The target is a DUF6318 domain-containing protein from Rothia, and the sequence used here may be just one domain of it.

Target sequence: MAALASSITRRTVLGMFSVASVLFTSGCSGAIVSAPVKPALAESPSPAESTTPVSGETTSPSASPTPAAKDYSGEAKLEKYDTSAGPYEPATKEHPAKNVPKPVVPEHMYEDSVAGMHATIAYYAACLTYLNITGDPSPIRALKWPNESYKSFEKMGAETKNGTLWYANPSFKIVLITPQPTQEGSQYRWPLRIINDLGSFAVKDGKYTELSPQDQHYDKEVVGLVNYQQGRWEFRWEGDEDDDPSPSVSPRAPQ

The site includes a helical stretch near the target's N-terminus, a nonpolar patch formed by its F153, M156, F172 and W237, and a more polar region running from its K204 to D215. The binder is a 65-residue minibinder with two helices.

Starting binder: MSEEEKKAAHREFDEIMEEMKEALKRMREELPNLSDEEREEQEKEINRMELRMRFMKLIFFLLVQ

All structures and binding effects described here are inferred by computation, and none has been measured. Each design edits the parent sequence, meaning the best binder so far, and is compared with it.

The first design combines I16L and I59L, and it ranks lower. On the binder's first helix, I16 rests against target R10, V13 and L14, whereas leucine only grazes target F17 and L23. On the second helix, L59 keeps target Y218 but loses F17, and the binder shifts. Leucine is as greasy as isoleucine but branches differently, so shape may matter at either position.

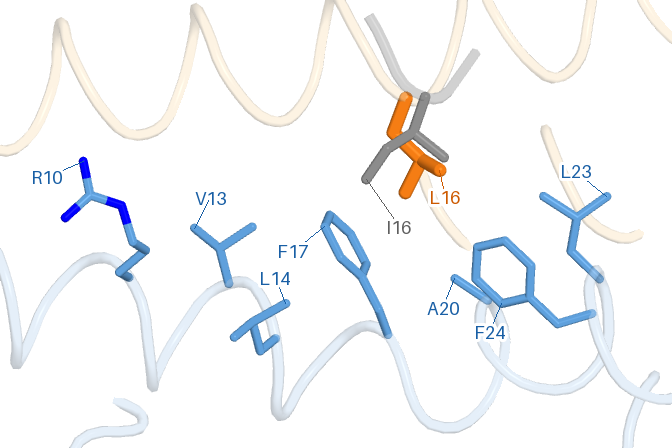
I16L near target R10, V13 and L14, with the old side chain gray, the new one orange and target residues blue. Only one of the repeated predictions is pictured each time, with dashes for its possible hydrogen bonds; the text goes by what most predictions agree on, which may be fewer bonds.

With E12K and R52I, the binder is predicted to bind far worse. Its E12 lies along target T9, R10 and V13, but lysine finds no lasting partner, perhaps repelled by the arginine. Binder position 52 trades a salt bridge to target D215 for contact with target M16. The binder sits differently altogether, and the blame cannot be divided between the edits.

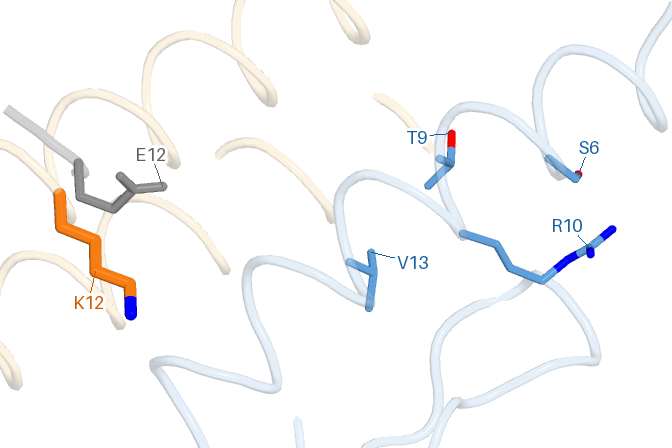
E12K beside target T9, R10 and V13.

Pairing A8E with I59L gives a design that ranks lower. The new glutamate reaches target T9, which alanine did not, and binder L59 still meets target F17 and Y218. Nearby, however, binder F55 loses target D215 and binder F60 loses target M16, suggesting a subtly disturbed fit.

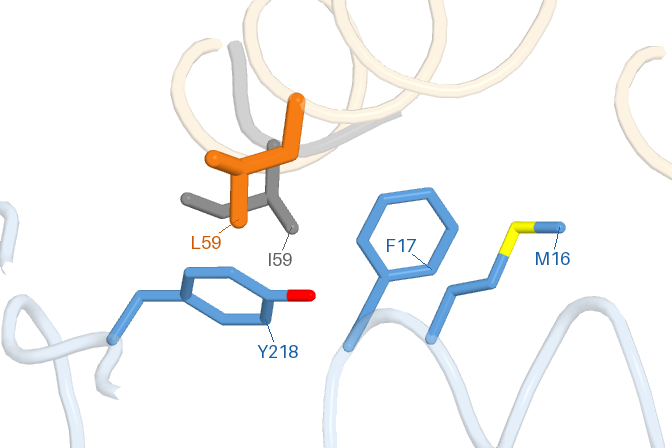
I59L among target M16, F17 and Y218.

Next come R52K and L63S, and the design ranks higher. Lysine preserves the salt bridge to target D215. Near the binder's C-terminus, leucine lay against target M16, Y218 and K220, while the smaller serine sits against target W237. Less bulk may let the helix settle differently: binder R48 gains a hydrogen bond to the backbone of target E210, and binder F55 reaches target N196. Both edits enter the parent sequence.

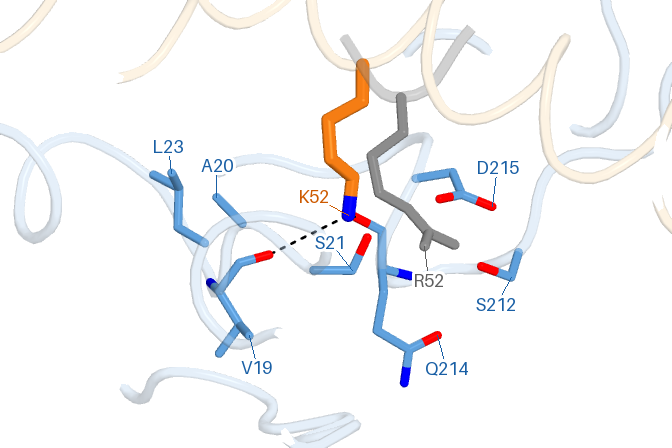
R52K near target Q214 and D215.

M20R together with I59L is predicted to bind far worse. Binder M20 only brushes target V22, and arginine brings a charge up against the nonpolar V22 and F17 there. Binder L59 swaps target F17 for M16, the binder shifts, and its E19 loses a salt bridge to target R10. I59L has now appeared in three losing designs, suggestive evidence against it, though never on its own.

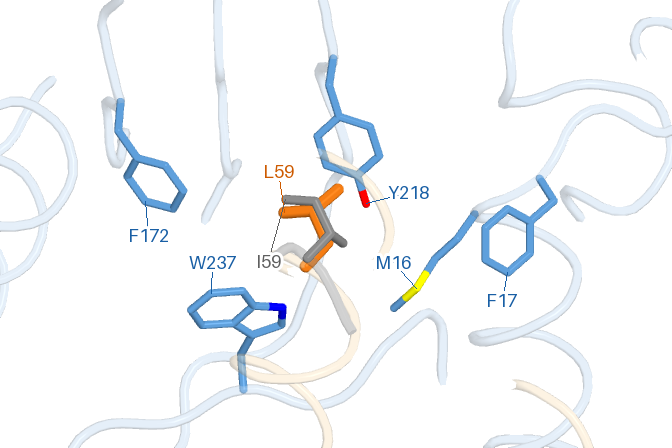
I59L with target M16, F17 and Y218.

Reversing one earlier edit with K52R leaves the ranking about the same. Arginine keeps the salt bridge to target D215 and adds contact with target L23. Since either basic residue serves, the earlier improvement probably came from L63S.

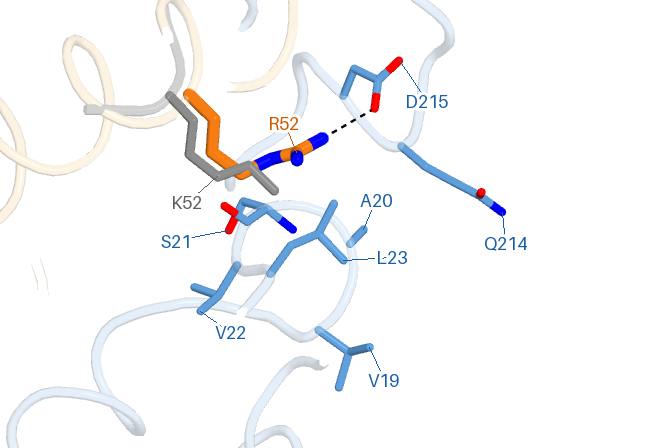
K52R near target L23 and D215.

K52S also makes little difference to predicted binding. Serine gives up the salt bridge to target D215 and hydrogen-bonds to target Q216 instead. A positive charge seems optional at this binder position, at least when another polar contact replaces it.

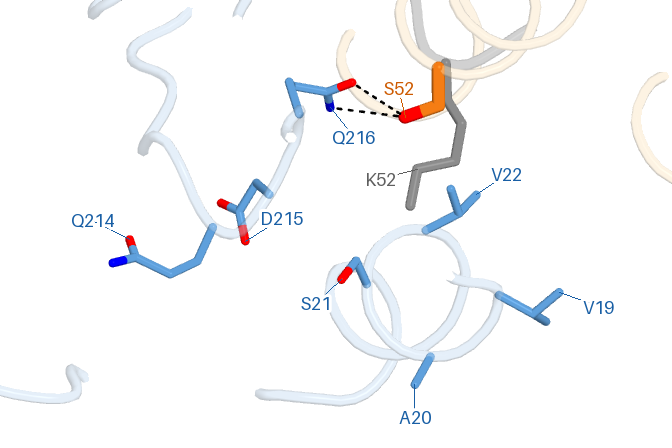
K52S near target D215 and Q216.

The single edit F61Y ranks lower. Binder F61, late in the second helix, nestles among target S149, S152, F153 and M156, but tyrosine holds only S152 and M156. The sole addition is a hydroxyl, so this spot probably lacks the room or the polar partner to accommodate it.

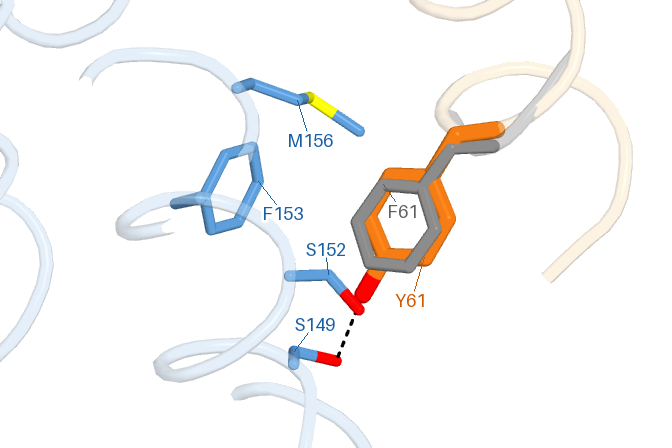
F61Y among target S149, S152, F153 and M156.

V64F, in the binder's tail, ranks about level with the parent sequence. Both side chains lean on target M16, and the larger ring finds no new partner. Elsewhere, binder R54 gains a hydrogen bond to target Y167 while binder K52 loses its salt bridge, changes that may offset each other.

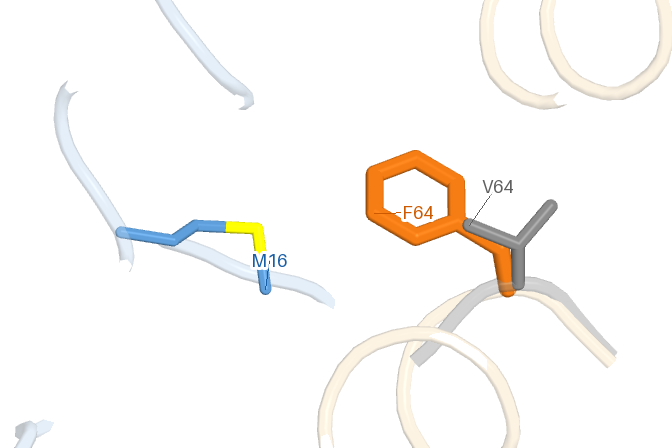
V64F next to target M16.

With E4A, predicted binding is essentially unchanged. Neither glutamate nor alanine makes lasting contact with the target from this early point in the binder's first helix, so removing the charge appears to cost little.

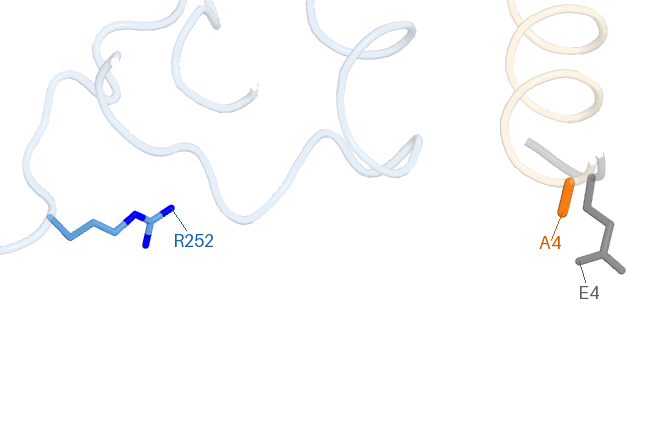
E4A with target R252.

A design carrying R48K and V64M ranks about the same. Binder position 48 exchanges its hydrogen bond to the backbone of target E210 for contact with target T209 and a salt bridge to target D215, which binder K52 relinquishes. Methionine in the tail lets go of target M16, hinting that this contact is dispensable.

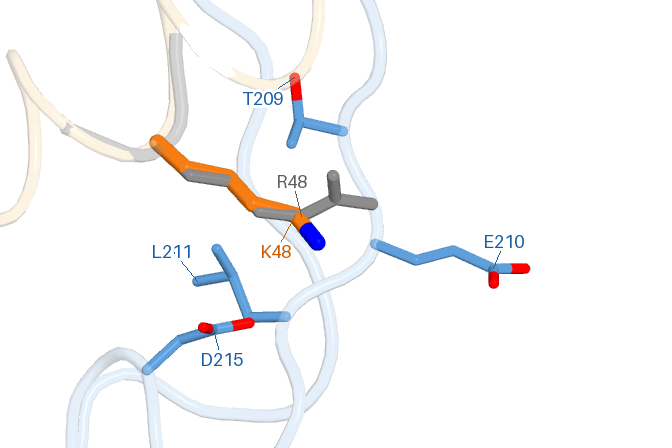
R48K near target T209, E210 and D215.

M20W and F61S together are predicted to bind worse. Tryptophan makes fuller contact with target V22 than methionine did, but serine leaves the phenylalanine's place mostly empty, only skimming target M156. Losing the ring is the likelier cause, given F61Y, although this pair cannot establish that.

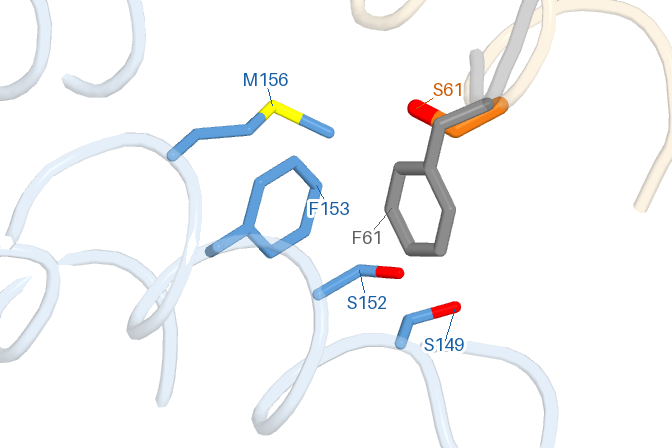
F61S facing target S149, S152, F153 and M156.

The combination of R28K and I59H holds about the same rank. Binder position 28 has no lasting target contact with either residue. Histidine at 59 retains isoleucine's partners, target F17 and Y218, and adds a hydrogen bond to target N196. A polar ring thus seems acceptable here, perhaps because it has a partner.

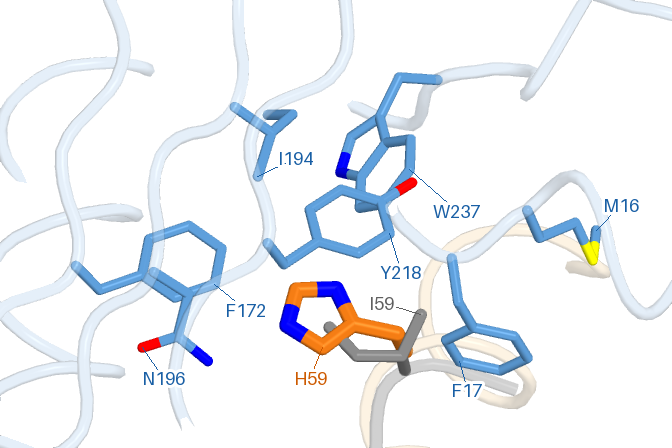
I59H among target F17, N196 and Y218.

A8S leaves predicted binding much as it was. Alanine has no steady partner, and serine only just reaches target S6, as befits a position at the rim of the interface.

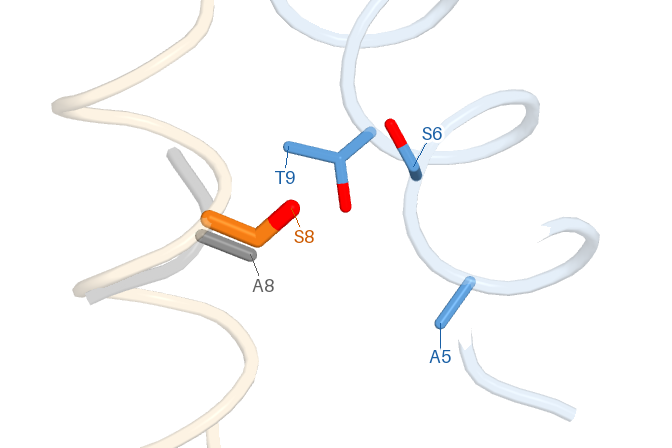
A8S near target S6 and T9.

When I16M is joined by F61Q, the design ranks lower. Methionine keeps target V13 and L14 but loses isoleucine's contacts with target R10 and L23. Glutamine, polar and flexible, retains only target F153 from the phenylalanine's surroundings. Both edits thin the packing, and either could be responsible.

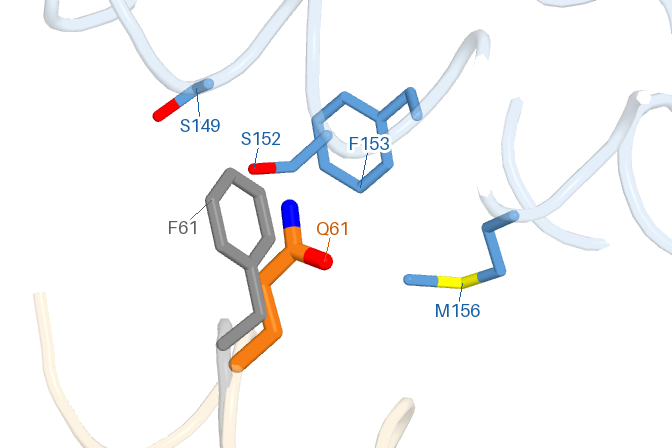
F61Q among target S149, S152, F153 and M156.

N47I, on the binder's second helix, is predicted to bind better. Asparagine hydrogen-bonds to target T209, whereas isoleucine gives up that bond and lies across target K204, K207 and T209. Lysines have long hydrocarbon stems, which probably offer a good surface for a nonpolar side chain. Binder E40 also gains a salt bridge to target K207, though binder K52 loses its bridge to D215. The edit joins the parent sequence.

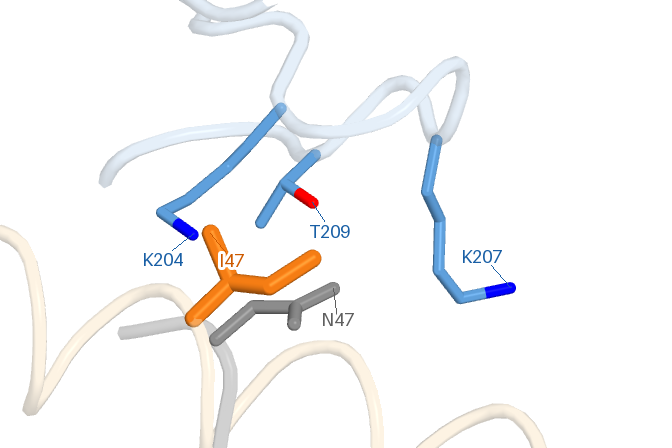
N47I against target K204, K207 and T209.

Q42Y with L62R ranks far lower. Tyrosine touches target F24 and hydrogen-bonds to its backbone, where glutamine had no steady partner. Binder L62, however, is enclosed by target L128, W145, F153, F172 and W237. Arginine loses L128, F153 and F172, reaching instead to target R236 and the backbone of F235, and the binder shifts. A charge in this oily pocket is the likely problem, though it is not tested alone.

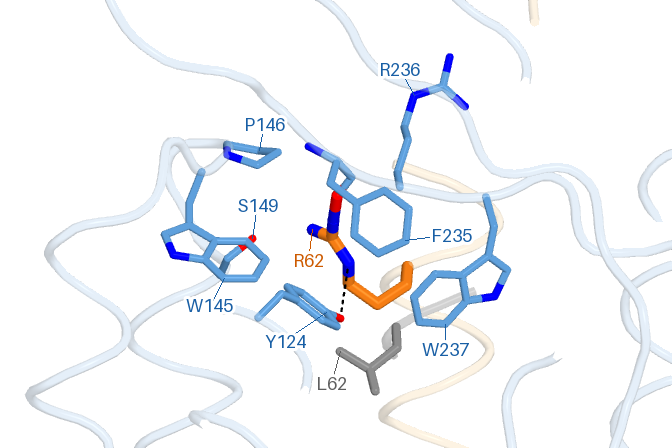
L62R near target W145, F235, R236 and W237.

After E18A, the ranking hardly moves. This position on the binder's first helix makes no lasting target contact before or after the edit, so the glutamate appears unnecessary for predicted binding.

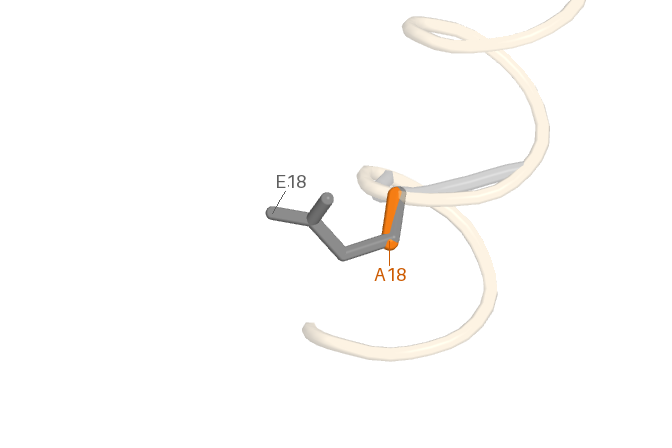
E18A, with no target residue close enough to be drawn.

The best design overall carries N47I, R52K and L63S. It ranks higher than the starting binder, and its interface is predicted with confidence.

Final binder: MSEEEKKAAHREFDEIMEEMKEALKRMREELPNLSDEEREEQEKEIIRMELKMRFMKLIFFLSVQ

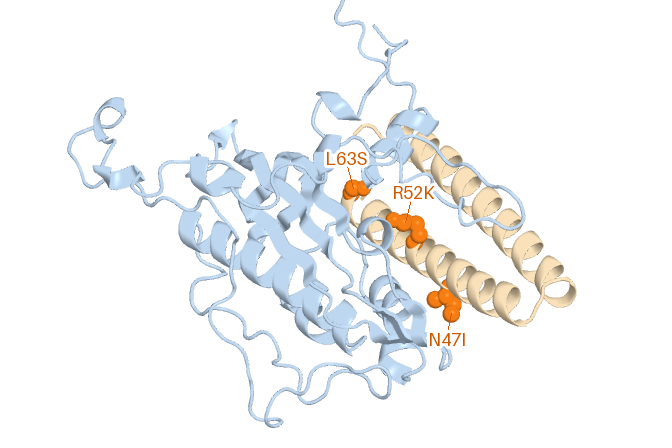
The final complex, with the target pale blue, the binder pale orange and side chains that differ from the start as orange spheres.

For this target, the predictions favor a well-fitted nonpolar anchor at the end of the binder's second helix. Keep phenylalanine at 61 against target F153 and M156, where even tyrosine ranks lower, and leucine at 62 in the aromatic pocket, where charge is best avoided. A small residue such as serine appears to suit binder position 63, beside target W237. At binder position 59, isoleucine or histidine can cover target F17 and Y218, while leucine is suspect.

Earlier on that helix, the predictions favor isoleucine over asparagine at 47, lying on the target's lysine stems while binder E40, E43 and E50 pair with their charged tips. Binder position 52 accepts arginine, lysine or serine, and positions 4, 18 and 64 tolerate the changes tried.

On the first helix, the evidence comes from paired edits and is less certain. It favors keeping binder I16 against target V13 and L14, retaining the acidic E12 and E19 near target R10, and avoiding positive charge at binder positions 12 and 20.